Scientist: A tyrosine flanked by acidic residues stands out on the helical site of our target, an ABC transporter Uup C-terminal domain-containing protein from Anaerolineae. The binder is a nanobody, and both chains are numbered sequentially, without an antibody numbering scheme.

The target sequence is: MADKSSDSYDKVRLYRELVLKYEEIDAEIDALIMAVSGAPDKLSSTERDRYRELARRRDELQNEMRWLEQQLMGEDDPDKTE

The starting nanobody is: QVQLVESGGGSVQAGGSLRLSCAASGYTFLILKMGWFRQAPGKEREGVAALATGSGRTYYADSVKGRFTVSLDNAKNTVYLQMNSLKPEDTALYYCAAQVNTGYGYLRPDNYDYWGQGTQVTVSA

Predicted complex (target, then binder):
């Protein structure tokens, strides 16, 4: 059974891990774009496929990070309504 | 949810040094990137230096490489820009910026969500 006092610590640690993975992907995307002087239209078909794969993975990580941010910022805020 | 306050601007002669500071407050754990940008009169805002808050990896514009150093003090939630060997073309209003949301690239102004008010740097010949 998980220790409740360590739950927020585990979420912070997971968030930091996701940030590092996000940064690795972001750096590789930046390197691809900079190799063509910031002109994505100049990417080869292989580079374009790699870019699309990296972008998909980045979006997935960002969604996970956004979910954890909500948990860390405000748990059970009764003033939050739709 | 994030506020940024710059300080450390001023006037120096060419060859001099300045250190800019940017104190972040609010939900600072949301910040994925911190960047320094500058805008000279009649010119577009341009990226100068930036860092990834997780790894500390840094990025620099070619015009400042070897002269400027960006760093982060996590304990103070403060990013610094050490500017050495300053030139008259470095004269500009310098902004601190933070990225908390979507976007890639470290030196692109349109990827940054929060901005400070700016601090003036003037370098005389």
């Amino acid at each position: 059974m998980a220790d409740k006092s360590s739950d927020s610590y585990d979420k912070v640690r997971l968030y930091r891990e996701l940030v590092l993975k996000y940064e690795e992907i972001d750096a590789e995307i930046d390197a691809l774009i900079m190799a063509v002087s910031g002109a994505p239209d100049k990417l080869s078909s292989t580079e374009r496929d790699r870019y699309r794969e990296l972008a998909r993975r980045r979006d997935e990580l960002q969604n996970e990070m956004r979910w954890l941010e909500q948990q860390l910022m405000g748990e059970d805020d009764p003033d939050k309504t739709e | 949810q994030v506020q940024l306050v710059e300080s450390g601007g001023g006037s120096v002669q060419a060859g001099g040094s300045l250190r800019l500071s940017c104190a972040a407050s609010g939900y600072t754990f949301l910040i994925l990137k911190m960047g320094w940008f500058r805008q000279a009169p009649g010119k577009e805002r341009e990226g100068v230096a930036a860092l990834a808050t997780g790894s500390g990896r840094t990025y620099y514009a070619d015009s400042v490489k070897g002269r400027f150093t960006v760093s982060l003090d996590n304990a103070k939630n403060t990013v610094y820009l050490q500017m050495n060997s300053l030139k008259p073309e470095d004269t500009a209003l310098y902004y601190c910026a933070a990225q908390v949301n979507t976007g890639y690239g470290y030196l692109r102004p349109d990827n940054y969500d929060y901005w400070g008010q700016g601090t003036q740097v003037t370098v005389s010949a």

Colleague: Every structure and outcome here is a computed prediction, with nothing measured in a laboratory. Each mutant is compared with the incumbent, the best design so far. Initially that is the starting nanobody, which has no reliable placement on the target.

Scientist: What comes of N to L at position 101 with T to S at position 102, both in the binder's CDR3?

Colleague: The pair is predicted to be tolerated, with no real gain, so the incumbent stays. There are no dependable old contacts to compare. The new leucine lies against target M65 and R66, while the serine finds no lasting partner.

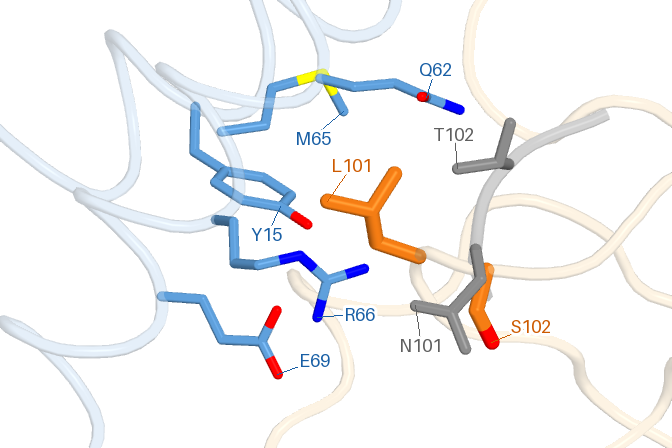
N to L at position 101 and T to S at position 102 near target M65 and R66, with old side chains gray, new ones orange and target residues blue. In every panel, a dashed line is a polar contact in that particular model; the text goes by what most predictions agree on, which may be fewer bonds.

Scientist: And N to P at position 101?

Colleague: That is predicted to be damaging. Neither version settles on the target, so contacts offer no explanation. Proline restricts the backbone and removes an amide hydrogen, which may not suit this loop.

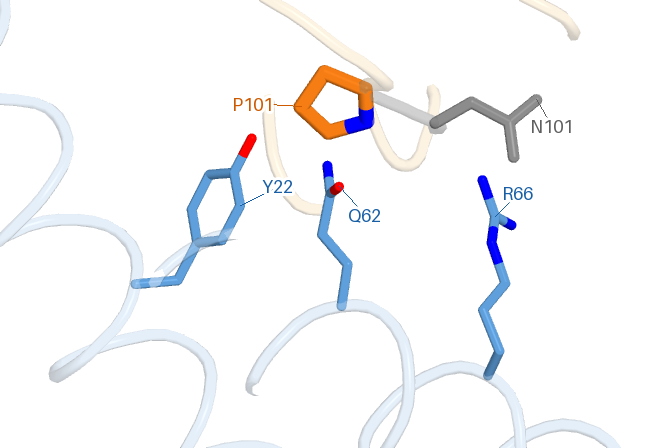
N to P at position 101, with target Y22, Q62 and R66.

Scientist: What about N to L at position 101 alone?

Colleague: It is predicted to be tolerated, and the incumbent is unchanged. Leucine rests against target Q62, M65 and R66. A nonpolar side chain is a reasonable neighbor for methionine, but these contacts bring no overall advantage.

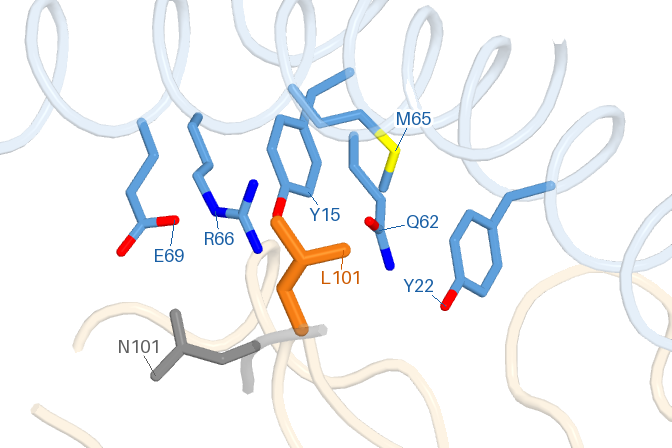
N to L at position 101, with target Q62, M65 and R66.

Scientist: How does T to G at position 102 fare?

Colleague: The prediction is neutral: tolerated, but not carried forward. Glycine removes the side chain and loosens the backbone, and the binder's placement remains uncertain.

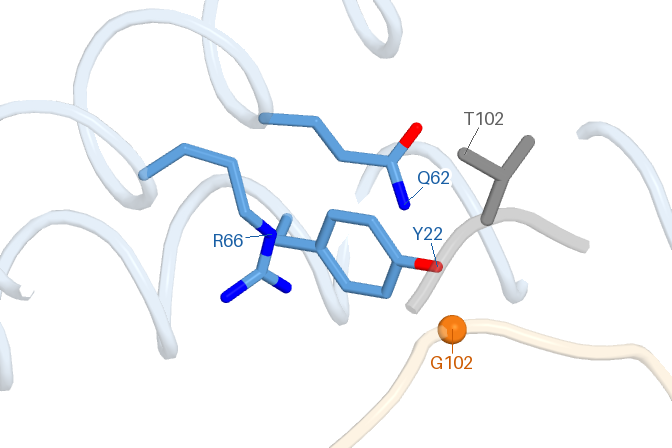
T to G at position 102, with target Y22, Q62 and R66.

Scientist: Further along CDR3, what does G to S at position 105 do?

Colleague: This substitution is also predicted to be tolerated, leaving the incumbent in place. Serine adds a hydroxyl that could form a hydrogen bond, but it makes no consistent contact with the target.

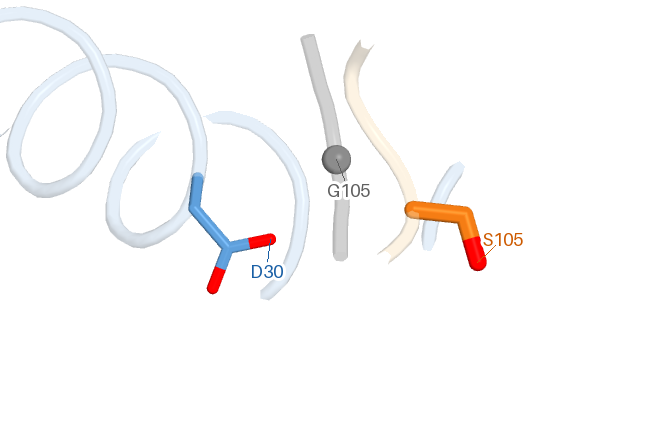
G to S at position 105, with target D30.

Scientist: In CDR2, what about A to N at position 52?

Colleague: A damaging effect is predicted. Asparagine is larger and more polar than alanine, but without a trustworthy arrangement for either complex, the cause is unclear.

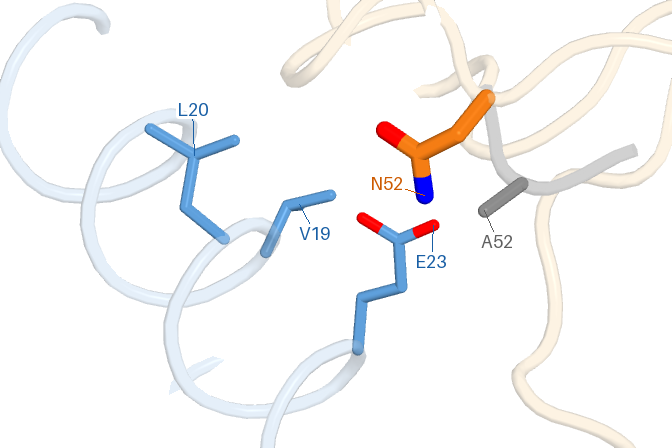
A to N at position 52, with target V19, L20 and E23.

Scientist: And G to D at position 54, in the same loop?

Colleague: It too is predicted to be damaging. Aspartate adds negative charge and reduces backbone freedom. Either might matter, though there are no reliable contacts before or after to decide between them.

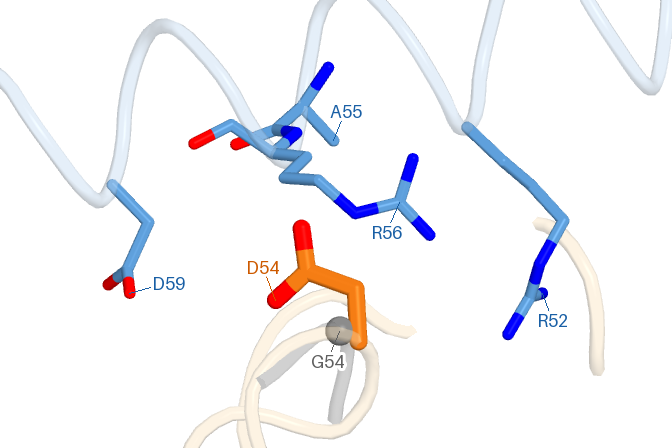
G to D at position 54, with the old binder laid onto the new pose near target R52, A55, R56 and D59.

Scientist: Back in CDR3, what follows from Y to F at position 104?

Colleague: The mutant is predicted to be tolerated, level with the incumbent, and is not kept. Only the ring's hydroxyl is removed. As neither design docks convincingly, this says little about that hydroxyl in a formed interface.

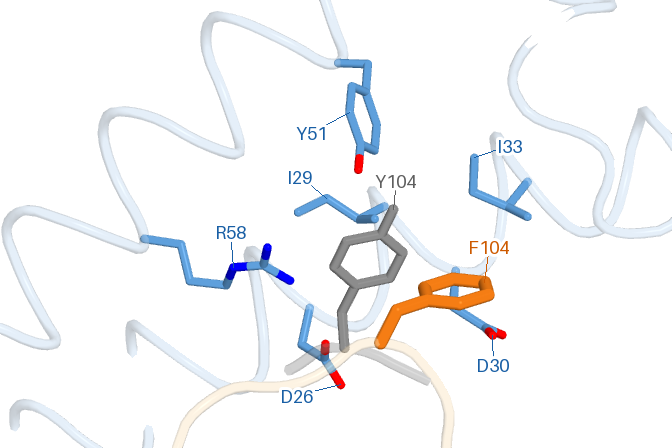
Y to F at position 104, with target D26, I29, D30 and I33.

Scientist: Next door, what about G to D at position 103?

Colleague: That is predicted to be advantageous, and the mutant becomes the incumbent. The binder now takes a defined position, yet its D103 only grazes target Y22, so direct contact hardly explains the gain. Replacing a flexible glycine may favor a useful CDR3 shape.

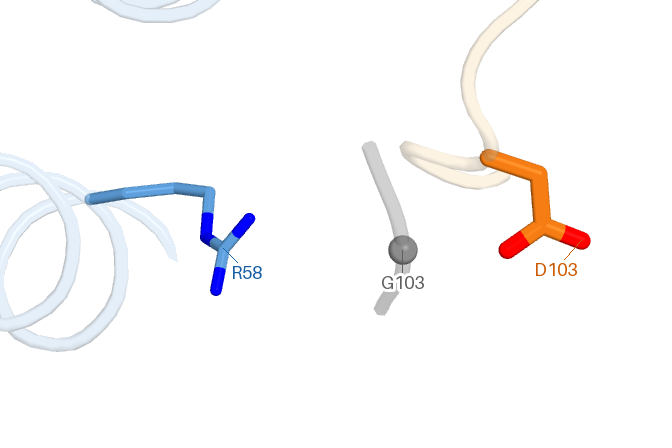
G to D at position 103, with target R58.

Scientist: With that carried forward, how does Q to H at position 99 fare?

Colleague: It is predicted to be damaging. Neither side chain at this CDR3 position touches the target consistently, but binder Y104 loses both its hydrogen bond and its packing with target D30. That suggests an indirect effect on how the loop presents its tyrosine.

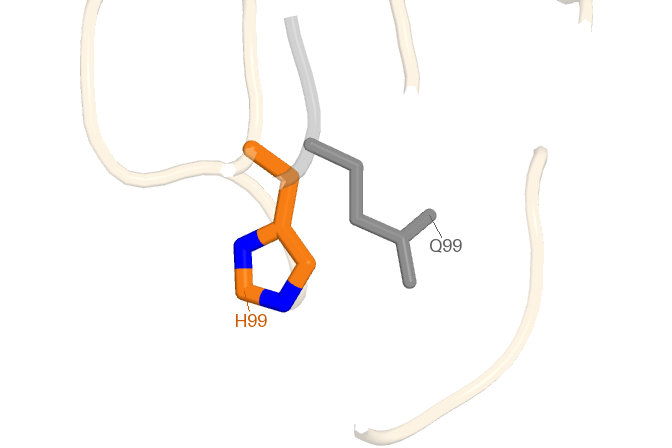
Q to H at position 99, with no target residue close enough to be drawn.

Scientist: What about L to H at position 30, in CDR1, with S to N at position 55, in CDR2?

Colleague: Together they are predicted to be advantageous, and both enter the incumbent. Binder L30 lies against target E69 and M73, whereas histidine keeps only E69. Binder N55 preserves serine's backbone and side-chain hydrogen bonds to target E23 and adds packing there, plausibly because its amide offers more surface.

Elsewhere, binder Y59 gains a hydrogen bond to target D30, and binder T102 gains packing with target R58 and a backbone hydrogen bond to Q62. Meanwhile, binder F29, I31 and T53 lose hydrogen bonds to target R16. Neither substitution can be credited alone.

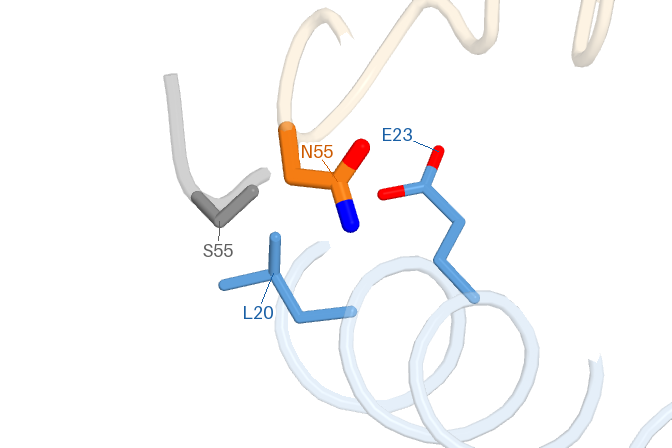
S to N at position 55, with target L20 and E23.

Scientist: What happens with K to R at position 33, in CDR1, plus D to G at position 103?

Colleague: The combination is predicted to be severely damaging. In the incumbent, binder K33 only brushes target Y22 and D26, and binder D103 just reaches target Q62, yet the mutant loses its defined placement. Restoring glycine undoes an earlier gain and is a plausible cause, but the bulkier arginine may contribute.

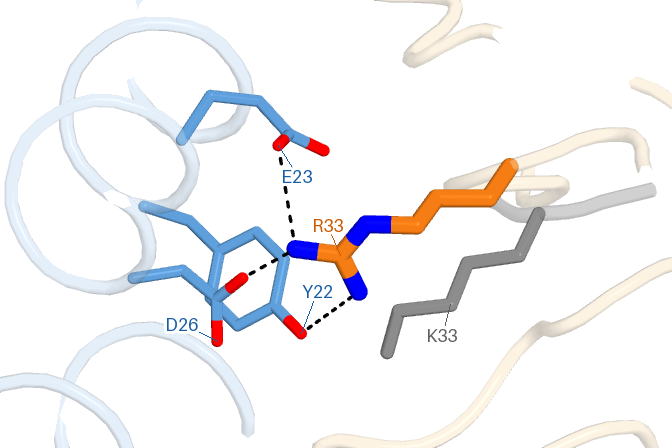
K to R at position 33, with target Y22, E23 and D26.

Scientist: In CDR3, what about Y to I at position 106?

Colleague: Strongly damaging, by the prediction. The tyrosine lies against target D26 and hydrogen-bonds to it, while the mutant cannot be placed reliably. Isoleucine is shorter and has no side-chain donor, so it probably makes a poor partner for this acidic patch.

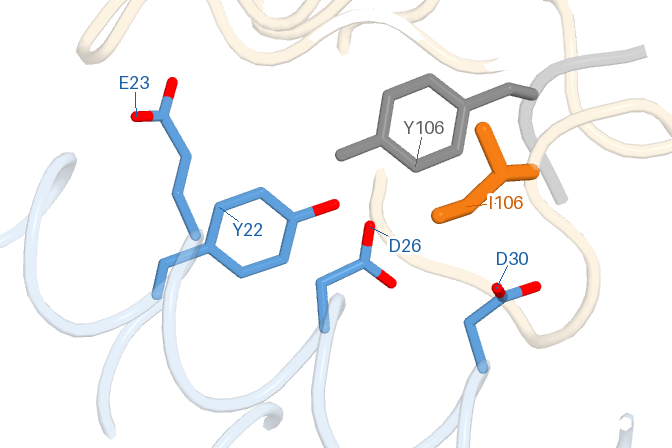
Y to I at position 106, with target Y22, E23, D26 and D30.

Scientist: And T to S at position 102 with Y to W at position 104?

Colleague: This pair is predicted to be very damaging. Binder T102 contacts target Y22, R58, Q62 and M65, with hydrogen bonds to Q62. Serine keeps only target Y22, to which it hydrogen-bonds. Binder Y104 spans target D26, I29, D30 and I33 and hydrogen-bonds to D30. Tryptophan retains the isoleucines and reaches target P40, but loses both aspartates.

Binder N55 and Y59 also lose hydrogen bonds, to target E23 and D30 respectively, although binder T53 and R57 gain contacts with target E23 and A27. The interface appears to shift, and either substitution could be responsible.

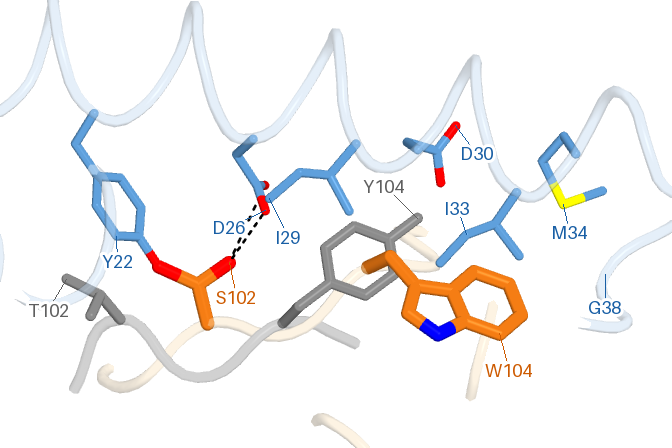
Y to W at position 104 and T to S at position 102, with target Y22, D26, I29, D30 and I33.

Scientist: In CDR1, how do F to Y at position 29 and L to Y at position 32 fare together?

Colleague: They are predicted to be highly damaging. Binder F29 nestles among target V12, Y15, R16 and L72. Binder L32 sits against target V19, Y22 and M65, with a backbone hydrogen bond to Y22. The mutant has no settled placement. These largely nonpolar patches may not accept extra bulk or hydroxyls, though the two effects cannot be separated.

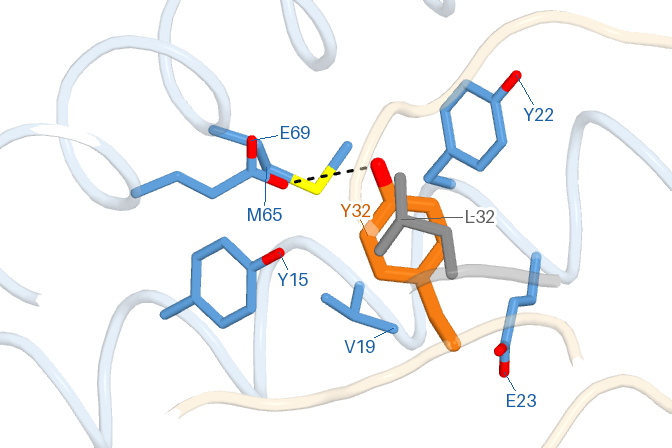
L to Y at position 32, with target Y15, V19, Y22 and M65.

Scientist: What about Y to R at position 106?

Colleague: It is predicted to be strongly advantageous, giving a new incumbent. Where tyrosine engages target D26, arginine forms a salt bridge with target D30 and lies against D30 and M34. Its positive tip suits a carboxylate, and its long stem can meet methionine. With the isoleucine result, this suggests that the position rewards reach and hydrogen-bond donation, especially with positive charge.

Binder F29 also regains its backbone hydrogen bond to target R16 and adds contacts with target E69 and M73. The gain comes despite binder Y59 losing its bond to target D30, and binder T102 losing its backbone bond to target Q62 and its contact with M65.

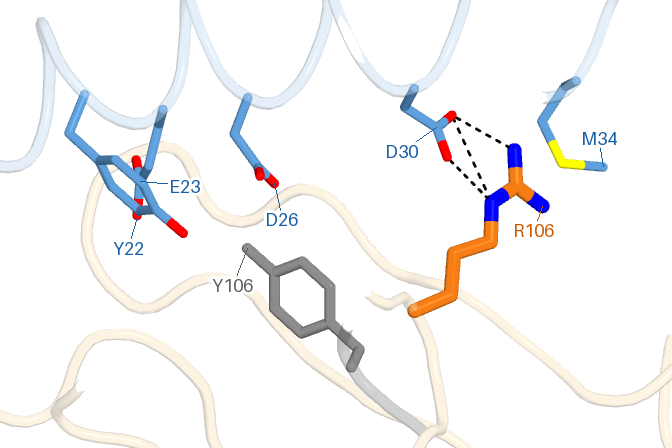
Y to R at position 106, with target D26, D30 and M34.

Scientist: On that background, what does Y to A at position 104 do?

Colleague: A large damaging effect is predicted. Tyrosine covers target I29, D30 and I33 and hydrogen-bonds to D30, whereas alanine maintains no contact. Binder L32 also loses its packing with target Y22, and binder T53 and N55 lose hydrogen bonds to target E23. The tyrosine therefore seems to steady the interface well beyond its own loop.

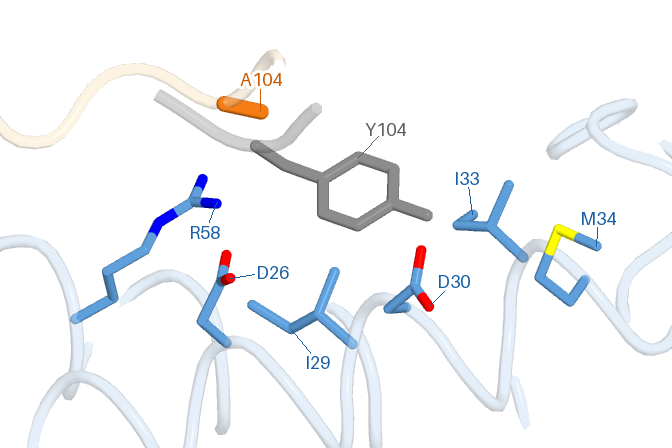
Y to A at position 104, with target I29, D30 and I33.

Scientist: In CDR1, what about I to Y at position 31?

Colleague: That is predicted to be severely damaging. In the incumbent, binder I31 makes a backbone hydrogen bond to target R16, and with tyrosine no dependable complex emerges. Tyrosine could in principle make the same bond, so the side chain may matter for the shape of the loop.

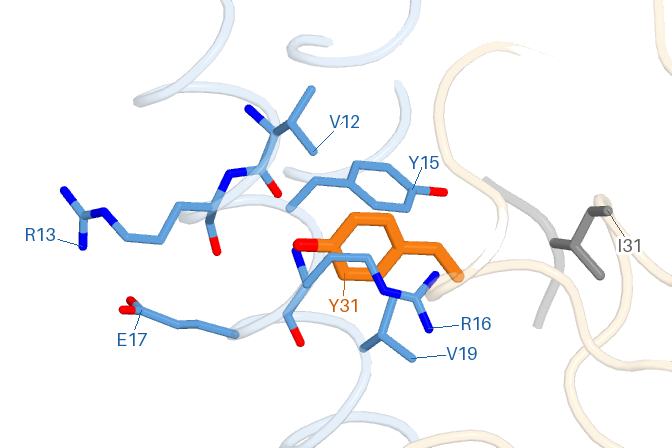
I to Y at position 31, with the mutant laid onto the earlier design's pose near target V12, Y15, R16 and V19.

Scientist: And I to N at position 31?

Colleague: Again the prediction is strongly damaging. The binder's placement becomes uncertain, and with it the backbone bond to target R16. Since both a large aromatic and a smaller polar residue fare badly, isoleucine's branched, nonpolar shape may be what supports CDR1.

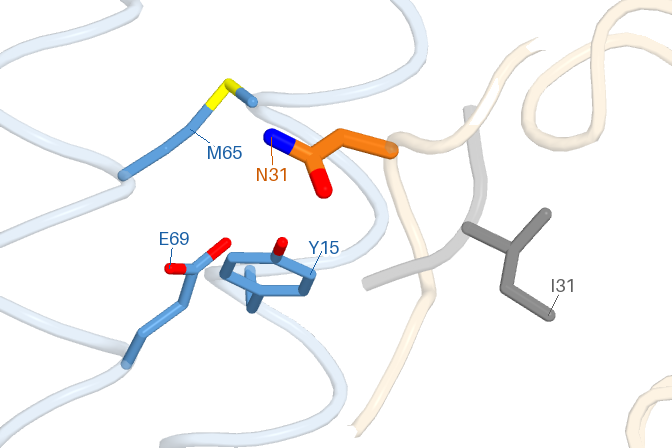
I to N at position 31, with target Y15, M65 and E69.

Scientist: Which design is best overall?

Colleague: It is the incumbent carrying L to H at position 30, S to N at position 55, G to D at position 103 and Y to R at position 106. Together these are predicted to be strongly advantageous over the start, with a confidently modelled interface, though real binding is unknown.

Its sequence is: QVQLVESGGGSVQAGGSLRLSCAASGYTFHILKMGWFRQAPGKEREGVAALATGNGRTYYADSVKGRFTVSLDNAKNTVYLQMNSLKPEDTALYYCAAQVNTDYGRLRPDNYDYWGQGTQVTVSA

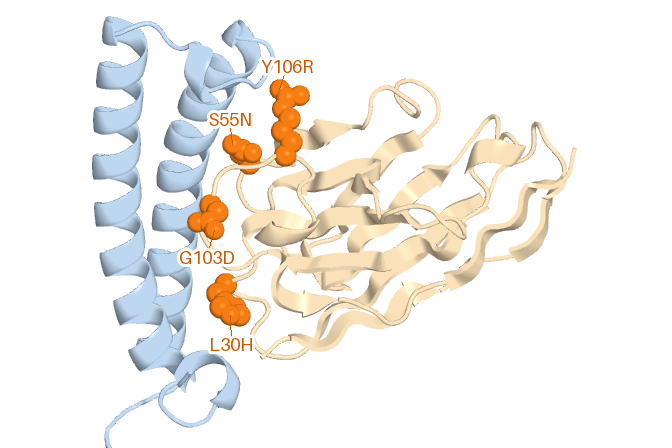
The whole final complex, with the target pale blue, the binder pale orange and side chains that differ from the start as orange spheres.

Scientist: What does this target want from a binder?

Colleague: The predictions favor donors and positive charges facing its acidic stretch. Binder R106 pairs with target D30, binder K33 pairs with target D26, and binder T53, G54 and N55 hydrogen-bond to target E23. Binder Y104 supplies a ring for target I29 and I33 and a hydroxyl for D30, while binder T102 fits against target Y22, R58 and Q62.

In CDR1, they favor rings and nonpolar side chains. Binder F29 and H30 meet target Y15, E69 and M73, binder L32 covers target V19, Y22 and M65, and the loop's backbone engages target R16. Binder I31 and D103 appear to help through loop shape.

The predictions argue against alanine at binder position 104, isoleucine at 106, tyrosine or asparagine at 31, and histidine at 99. On the starting design, they also disfavor proline at 101, asparagine at 52 and aspartate at 54. Larger aromatics at 29, 32 and 104 look risky too, though that evidence comes only from paired substitutions.